The target is a TetR family transcriptional regulator from Actinomycetes.

Target sequence: MSSSPPPPPATSRPHTGRRRNPAVRDAVLRSAAELLAGPDGMAVSIDAIARMAGVSKHTIYRWWPSKGAVLLEAVVEHAQQEVAIPDTGALVTDLATFLADTFRAVERAGALLRRLIAEALRDTASAQEMREFIVARRGGLRSLLVRGQERGELPAEQELELTMDQIYGLMWYRLLIADSPLTADDAARLARSVAGRPHS

Starting nanobody, numbered sequentially along the chain: QVQLQESGGGLVQAGGSLRLSCAASGSDISNDLVGWYRQAPGKQRELVAVIFGSYTIYADSVKGRFTISRDNAKNTVYLQMDSLRPEDTAVYYCNAVELYSGGKQYWGQGTQVTVSS

Folding the sequences together gives this model.
């Protein structure tokens, strides 16, 4: 799409030219992350975020269905800034590094991330927004796997969406259900399972 | 500021053996992902073997012939190469990837392995 890519996606009503302004989006998420790290934690208000970002509450609610959605995106985006997407020329090494960084970031966000996901799931619109946001943020992992296919380290016909679901499914299961650790050793084992299995 | 130094390369007849060493200085690499890569002329660099903790991974082309190992007391990783073939001819590089560092990695200068028929 659209401008730097082309035609738009749309929903029931407000749609024409409905791309989020990147500068506004970034200001809101940066402000949310800063306030969330402050003394109020999750009690921060949309008013406080709007003031710090220099926008109206109406602007925020135009693009996010709730405060929880804003905070969830801020937490996930901040965590992703700490995650390497290396290019050693070997999928198993790149994947192990990426997963170890991801698991640590998720462990550090831990209880906050669980609460934000639970809040988002209470409401159909918020749950849909969360799913779309999370799925859209798979690009780093997808790029590693695509490079692995191009180098012959994964079958060219392997379905990458299912592979990514298996990888993130283990992560979410442990974070949300099992409450069990996500360690660097787990990351190496998973990378080996996906990319480095011994033959016969 | 880890520095990696490979050694042990050379000329060997097909069917022979070599042992490469990757000695690290500046920091301990015992908890890094450490691997051997090789690059033949006109080809892309490819993975040969990786070691992390108790896990080892080998490229299919070297399985059963090459063994990666390490001596943490010497801060050194080894590649034992047996049953060498002319297609194993390449420059061999050591790589260490530091976890939780934003992808910080270190490369050695390389050591030439030439296998003659």
């Amino acid at each position: 799409m659209s401008s730097s890519p082309p035609p738009p996606p749309a929903t029931s009503r407000p749609h024409t030219g409905r791309r989020r302004n990147p500068a506004v989006r970034d200001a809101v998420l940066r402000s949310a992350a800063e306030l969330l790290a402050g003394p109020d934690g999750m009690a921060v208000s949309i008013d406080a975020i709007a003031r710090m970002a220099g926008v109206s509450k109406h602007t925020i609610y135009r693009w996010w269905p709730s405060k929880g959605a804003v905070l969830l995106e801020a937490v996930v985006e901040h965590a992703q800034q700490e995650v390497a997407i290396p290019d050693t020329g070997a999928l198993v090494t790149d994947l192990a590094t990426f997963l170890a960084d991801t698991f640590r970031a998720v462990e550090r966000a831990g209880a906050l991330l669980r609460r934000l996901i639970a809040e988002a799931l209470r409401d159909t619109a918020s749950a849909q927004e969360m799913r779309e946001f999370i799925v859209a943020r798979r690009g780093g992992l997808r790029s590693l796997l695509v490079r692995g296919q191009e180098r012959g380290e994964l079958p060219a016909e392997q379905e990458l969406e299912l592979t990514m679901d298996q990888i993130y499914g283990l992560m979410w299961y442990r974070l949300l259900i099992a409450d069990s650790p996500l360690t660097a050793d787990d990351a190496a084992r998973l990378a080996r399972s996906v990319a480095g299995r011994p033959h016969s | 500021q880890v520095q990696l130094q490979e050694s042990g390369g050379g000329l060997v007849q097909a069917g022979g053996s070599l042992r490469l060493s990757c000695a690290a200085s500046g920091s301990d690499i015992s908890n890094d992902l450490v691997g051997w890569y090789r690059q033949a002329p006109g080809k892309q660099r490819e993975l040969v073997a990786v070691i992390f903790g108790s896990y080892t991974i080998y490229a299919d082309s070297v399985k059963g012939r090459f063994t990666i190992s390490r001596d943490n007391a010497k801060n050194t990783v080894y590649l034992q190469m047996d049953s060498l073939r002319p297609e194993d001819t390449a420059v061999y590089y050591c790589n260490a990837v530091e976890l939780y560092s934003g992808g910080k990695q270190y490369w050695g200068q390389g050591t030439q392995v030439t296998v003659s028929s």

Every structure and binding effect described here is a computational prediction, not a measurement.

## Round 1

What does Y55R/Y100Q/Q105H do to the starting template? The combination is predicted to be deleterious, with no reliable binding pose. In the template, Tyr55 in CDR2 hydrogen-bonds to target Asp185 and Arg189, while in CDR3 Tyr100 rests against target Ala100 and Arg104 and Gln105 grazes target Thr88. Losing both rings may matter, as may placing a positive charge beside Arg189.

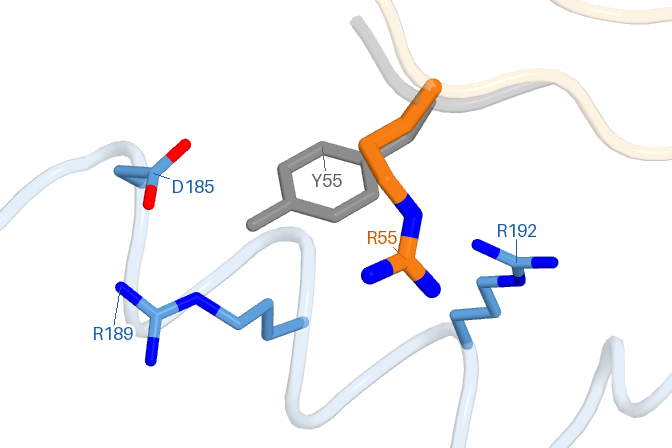
Y55R overlaid on the template's pose near Asp185, Arg189 and Arg192, with the old side chain gray, the new one orange and target residues blue. Each close-up shows one of several predicted models, with close polar atoms joined by dashes; the discussion ignores those that don't recur across predictions.

## Round 2

How does F52Y/Y55N/L99W fare? It is predicted to be deleterious and yields no convincing complex. The template's Phe52 lies on target Ala184 and Ala188, and its Leu99 on target Thr97 and Ala100. Tryptophan may be too bulky at 99, and asparagine offers less packing surface at 55, but the effects cannot be separated.

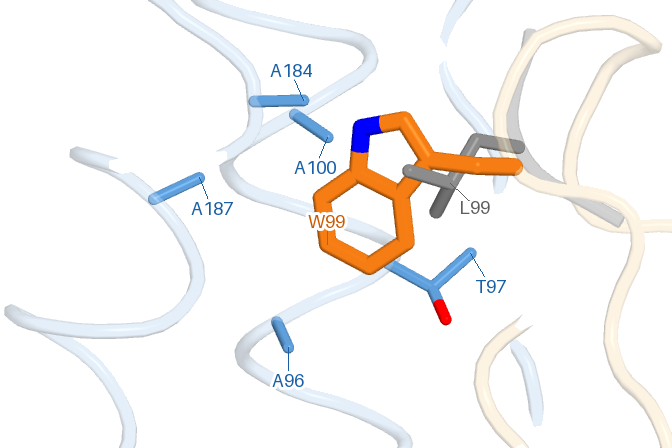
L99W overlaid on the template's pose, with target Ala96, Thr97, Ala100 and Ala184.

## Round 3

What follows from I57Y/Y100K/G102A? This set is predicted to be deleterious, and its placement is uncertain. It alters the binder's Ile57, which packs against target Val92 and Arg192, and Gly102, which skims target Ala84 and Asp101. Lysine at 100 also brings a positive charge toward target Arg104, a possible source of repulsion.

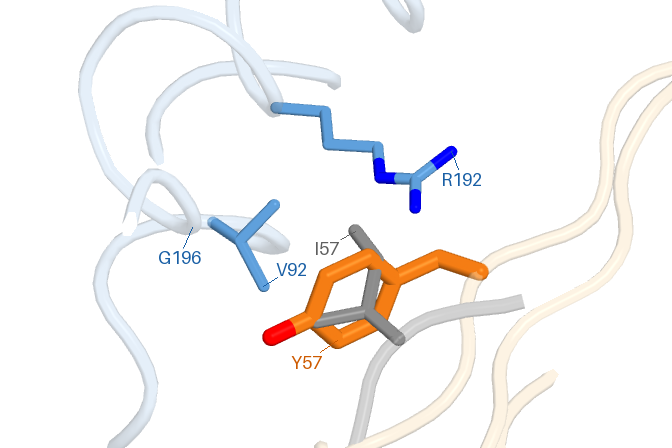
I57Y beside target Val92, Arg192 and Gly196.

## Round 4

And F52Q/I57P/G103H? Together they are predicted to be deleterious, with no dependable pose. Binder Gly103 hardly reaches the target, whereas Phe52 and Ile57 both supply nonpolar contacts. Proline removes a backbone NH and restricts the chain, so it could distort CDR2.

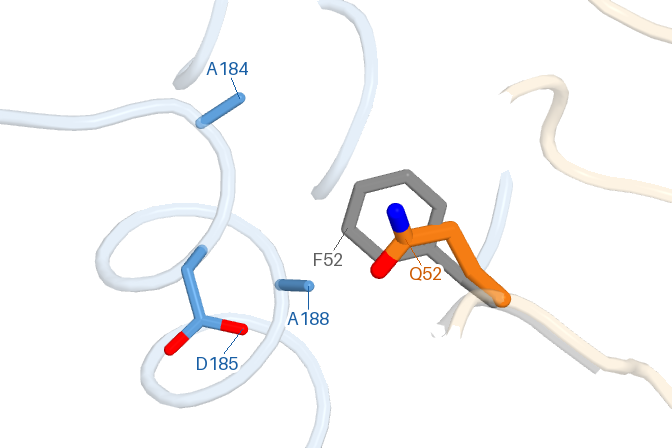
F52Q overlaid on the template's pose, with target Ala184, Asp185 and Ala188.

## Round 5

What is the effect of Y55F/I57F/L99I? It is predicted to be beneficial, and the variant becomes the template. Binder Phe55 gives up tyrosine's hydrogen bonds and packs against target Ala188, Arg189 and Arg192. Phe57 maintains contact with target Val92 and Arg192, and the backbone of binder Thr56 gains a hydrogen bond to that arginine. Ile99 retains only target Ala100.

Arginine has a flat charged tip and a hydrocarbon stem, both good partners for aromatic rings. That may explain the gain, though no substitution is isolated.

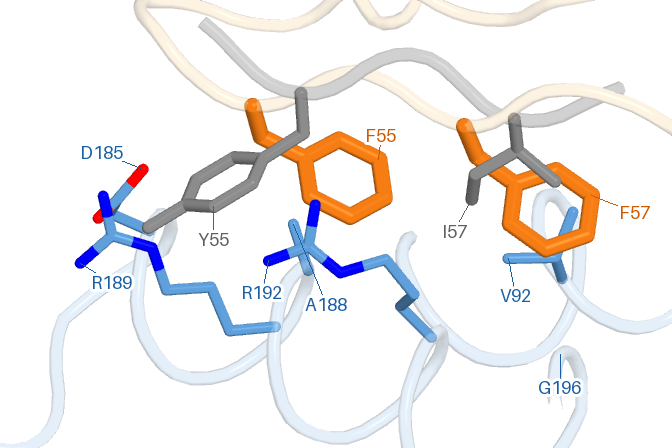
Y55F and I57F among target Val92, Asp185, Ala188, Arg189 and Arg192.

## Round 6

What happens with F52G alone? The substitution is predicted to be beneficial and is carried forward. The binder loses its ring against target Ala184, Leu33 leaves target Ala96 and Thr97, and Tyr37 loses a hydrogen bond to target Thr88. In exchange, binder Ser54 hydrogen-bonds to target Asp185, while Phe55 reaches target Val92 and Val97 reaches target Thr88. Removing the side chain may let the nanobody settle differently.

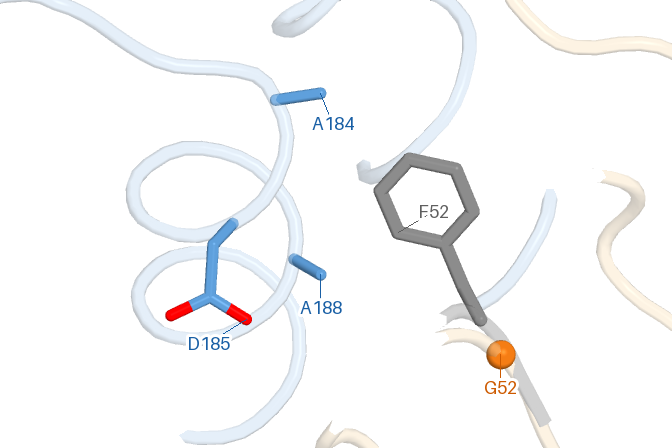
F52G opposite target Ala184, Asp185 and Ala188.

## Round 7

How does the template respond to F55Y/I99N/Y100V? The change is predicted to be strongly deleterious, leaving no credible pose. Binder Ile99 makes only glancing contacts here, so the likelier costs are a hydroxyl added where Phe55 meets target Val92, Ala188 and Arg192, or the loss of Tyr100's ring against target Arg104.

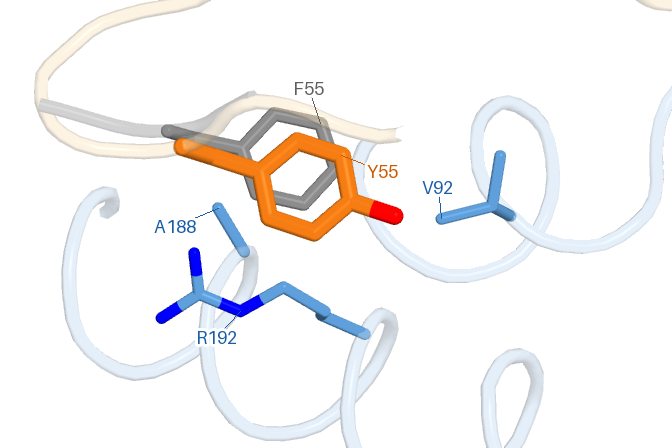
F55Y overlaid on the template's pose, with target Val92, Ala188 and Arg192.

## Round 8

What comes of N31S/G52Y/S101G? The trio is predicted to be beneficial and forms the next template. Binder residue 31, in CDR1, makes no lasting contact before or after. Tyr52 covers target Ala184 and Ala188, although Ser54 loses its hydrogen bond. Gly101 takes over from Tyr100 in bonding through its backbone to target Asp101, and binder Leu33 and Ile99 gain packing on target Ala96.

Glycine's flexibility may help CDR3 fit. Since removing a ring at 52 helped earlier, tyrosine cannot simply be given the credit.

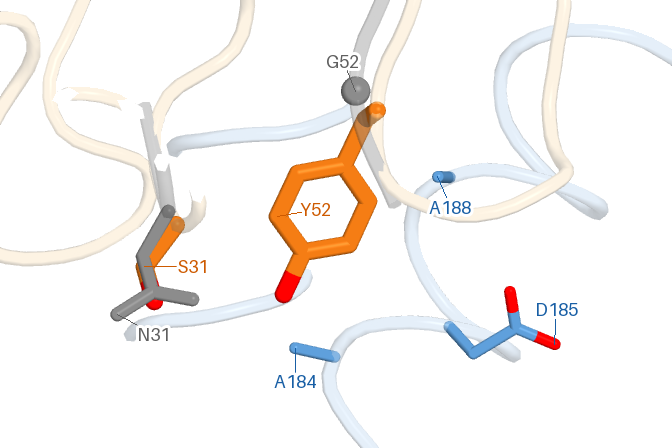
G52Y and N31S, with target Ala184, Asp185 and Ala188.

## Round 9

What does Y52I do by itself? It is predicted to be strongly deleterious. Isoleucine only brushes the target alanines that tyrosine covered. Binder Tyr37 and Ser54 gain hydrogen bonds, but Thr56 loses its bond to target Arg192 and Phe57 leaves target Ala195. Because glycine was acceptable at 52, lost packing seems an incomplete explanation. A side chain branched close to the backbone may disturb CDR2.

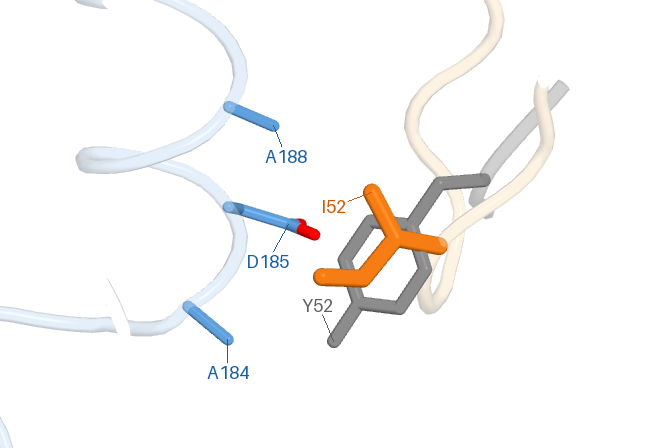
Y52I facing target Ala184, Asp185 and Ala188.

## Round 10

Where does I99Y/Y100E/Q105Y lead? The result is predicted to be strongly deleterious, without a trustworthy pose. In the template, Ile99 fits against target Ala96 and Ala100, and Gln105 against target Thr88. Larger rings may crowd these sites. Glutamate at 100 could pair with target Arg104, but might also be repelled by target Asp101.

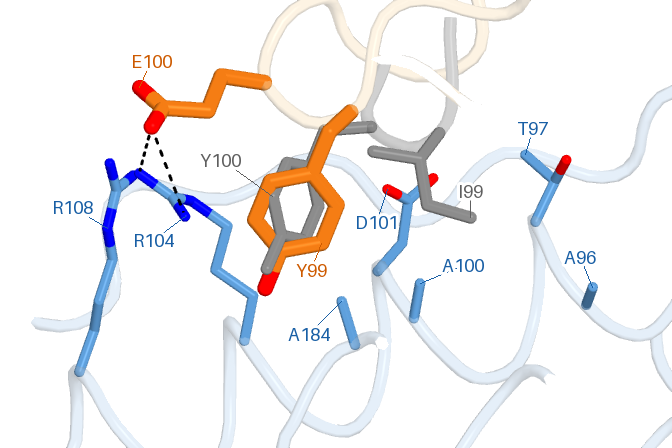
I99Y and Y100E near target Ala96, Ala100, Asp101 and Arg104.

## Round 11

How about F55D/G102V/G103H? The net effect is predicted to be neutral, so the template stays. Binder Asp55 loses target Ala188 but forms a salt bridge with Arg192, while Thr56 loses its bond to that arginine. Val102 gives up glycine's backbone bond to target Asp101. His103 instead hydrogen-bonds to Asp101 and packs against target Pro86 and Thr97. The gains and losses appear to cancel.

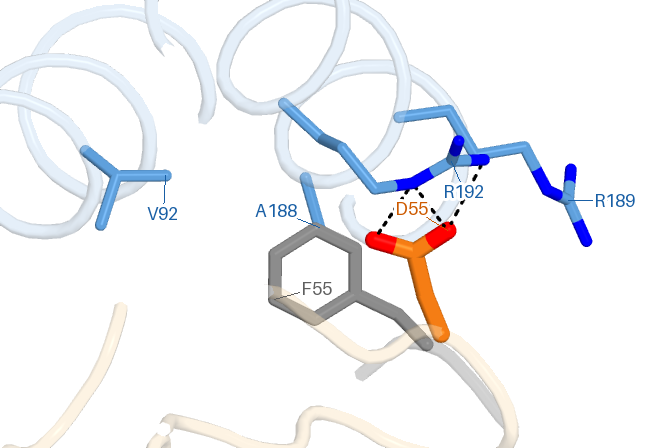
F55D with target Val92, Ala188, Arg189 and Arg192.

## Round 12

What results from F57D/I99Y/Y100I? These substitutions are predicted to be strongly deleterious, and the model finds no clear pose. The template's Phe57 spans target Val92, Arg192 and Ala195, a partly nonpolar patch that probably suits aspartate poorly. Added bulk at binder position 99 and the missing ring at 100 could also contribute.

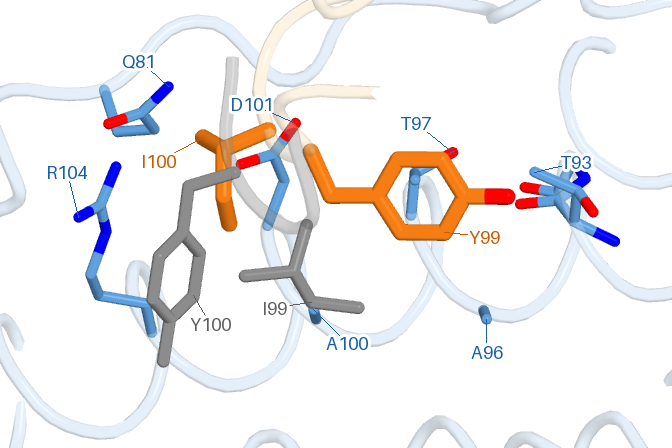
I99Y and Y100I overlaid on the template's pose, with target Ala96, Thr97, Ala100, Asp101 and Arg104.

## Round 13

Does L33I make a difference? It is predicted to be neutral and is not kept. This CDR1 side chain trades target Ala96 for Thr93, one helical turn away. One modest nonpolar contact seems as useful as the other.

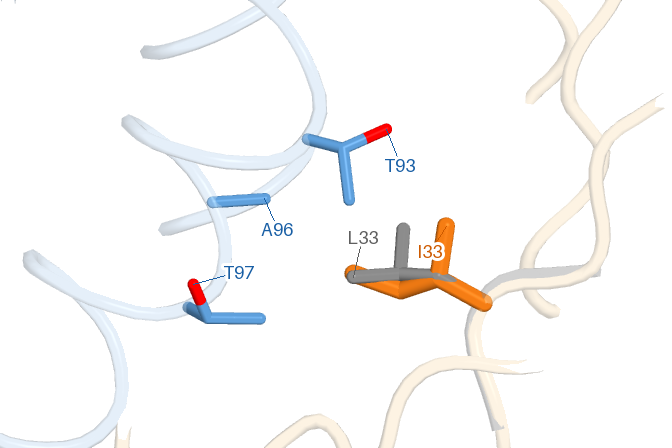
L33I alongside target Thr93, Ala96 and Thr97.

## Round 14

What does L33M/F55W/Y100R bring? It is predicted to be strongly deleterious. Binder Met33 touches both target Thr93 and Ala96, while Trp55 adds target Val92 and a hydrogen bond to the backbone of Ala188. Arg100, however, scarcely meets target Arg104, and binder Gly101 loses its bond to target Asp101. A loosened CDR3, perhaps from charge repulsion, may outweigh the added contacts.

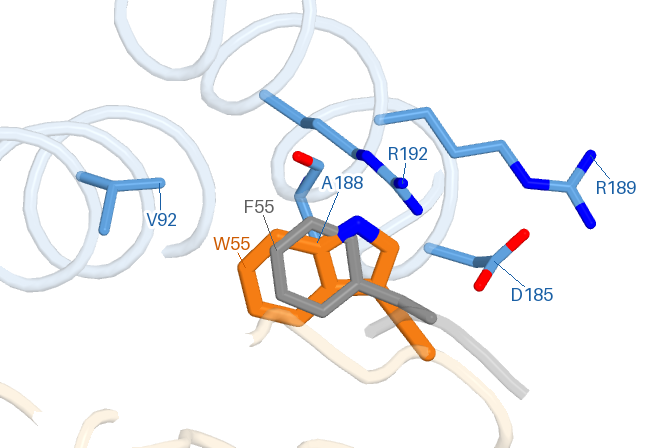
F55W among target Val92, Asp185, Ala188, Arg189 and Arg192.

## Round 15

How does F55S/Y100I/G102S turn out? It is predicted to be strongly deleterious, with no well-defined complex. The binder loses the rings that lie against target Arg189, Arg192 and Arg104, and serine lacks the charge that may have compensated in Asp55. Replacing Gly102 could also upset its backbone bond to target Asp101.

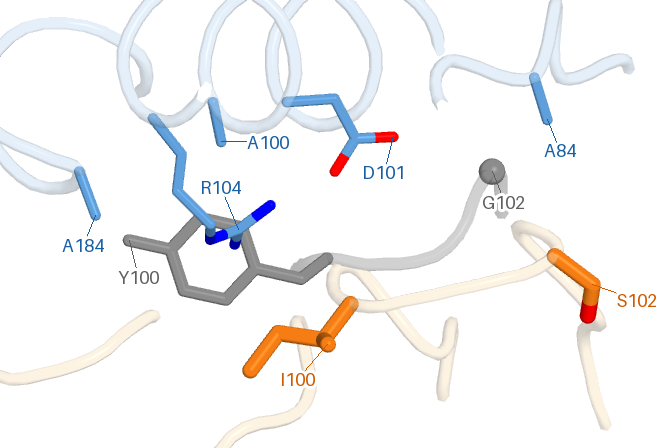
Y100I and G102S near target Ala84, Ala100, Asp101 and Arg104.

## Round 16

What does I99W do on its own? The substitution is predicted to be strongly deleterious. Tryptophan keeps target Ala96 and Ala100 and adds Thr97 and Ala184. Yet binder Leu33 leaves target Ala96, Val97 leaves target Thr88, and Gly101 loses its bond to target Asp101. The large ring appears to displace its neighbors, at a cost that new contacts elsewhere do not repay.

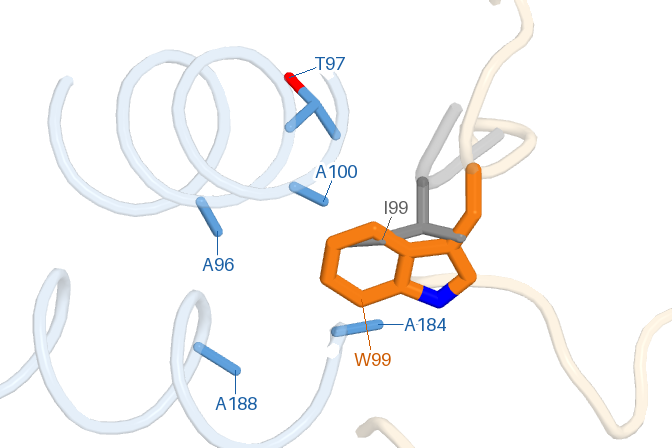
I99W against target Ala96, Thr97, Ala100, Ala184 and Ala188.

## Round 17

What is the outcome of V50I/Y52V/G102S? The set is predicted to be strongly deleterious. Binder residue 50 remains marginal to the interface, Val52 makes only faint contacts, and Ser102 loses glycine's bond to target Asp101. As with Y52I, binder Thr56 and Phe57 lose their respective contacts with target Arg192 and Ala195, again suggesting that branching at 52 is unfavorable.

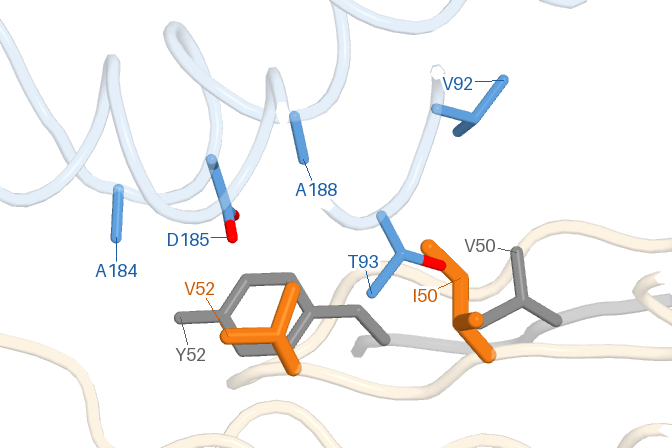
Y52V and V50I, with target Val92, Thr93, Ala184, Asp185 and Ala188.

## What the predictions favor

The best design is the round 8 template, which differs from the start by N31S/F52Y/Y55F/I57F/L99I/S101G. It is predicted to bind far better than the starting nanobody, with moderate confidence in the modelled interface.

Final sequence: QVQLQESGGGLVQAGGSLRLSCAASGSDISSDLVGWYRQAPGKQRELVAVIYGSFTFYADSVKGRFTISRDNAKNTVYLQMDSLRPEDTAVYYCNAVEIYGGGKQYWGQGTQVTVSS

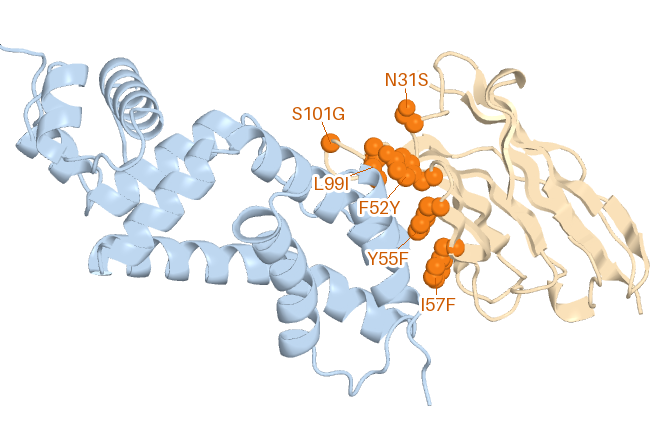
The final complex, with the target pale blue, the binder pale orange and side chains that differ from the start as orange spheres.

Along the target helix bearing Ala184, Ala188, Arg189 and Arg192, the predictions favor an aromatic CDR2: Tyr52 over the alanines, Phe55 and Phe57 against the arginines, and the Thr56 backbone bonded to Arg192. Glycine at 52 also works in an earlier template, and aspartate at 55 is tolerated in one combination.

Along the target helix bearing Ala96, Ala100, Asp101 and Arg104, they favor medium-sized aliphatic residues at binder positions 33 and 99, tyrosine at 100, and glycines at 101 and 102 whose backbones reach Asp101. Binder Tyr37, Leu47, Val97 and Gln105 complete the interface against the target loop containing Thr88 and Ala90.

The clearest things to avoid are isoleucine, and probably valine, at binder position 52 and a bulky ring at 99. Tyr100 is best retained, since every variant replacing it is predicted to be deleterious, though always alongside other substitutions. Extra contacts at one position are worth little in these predictions if they unseat the neighboring ones.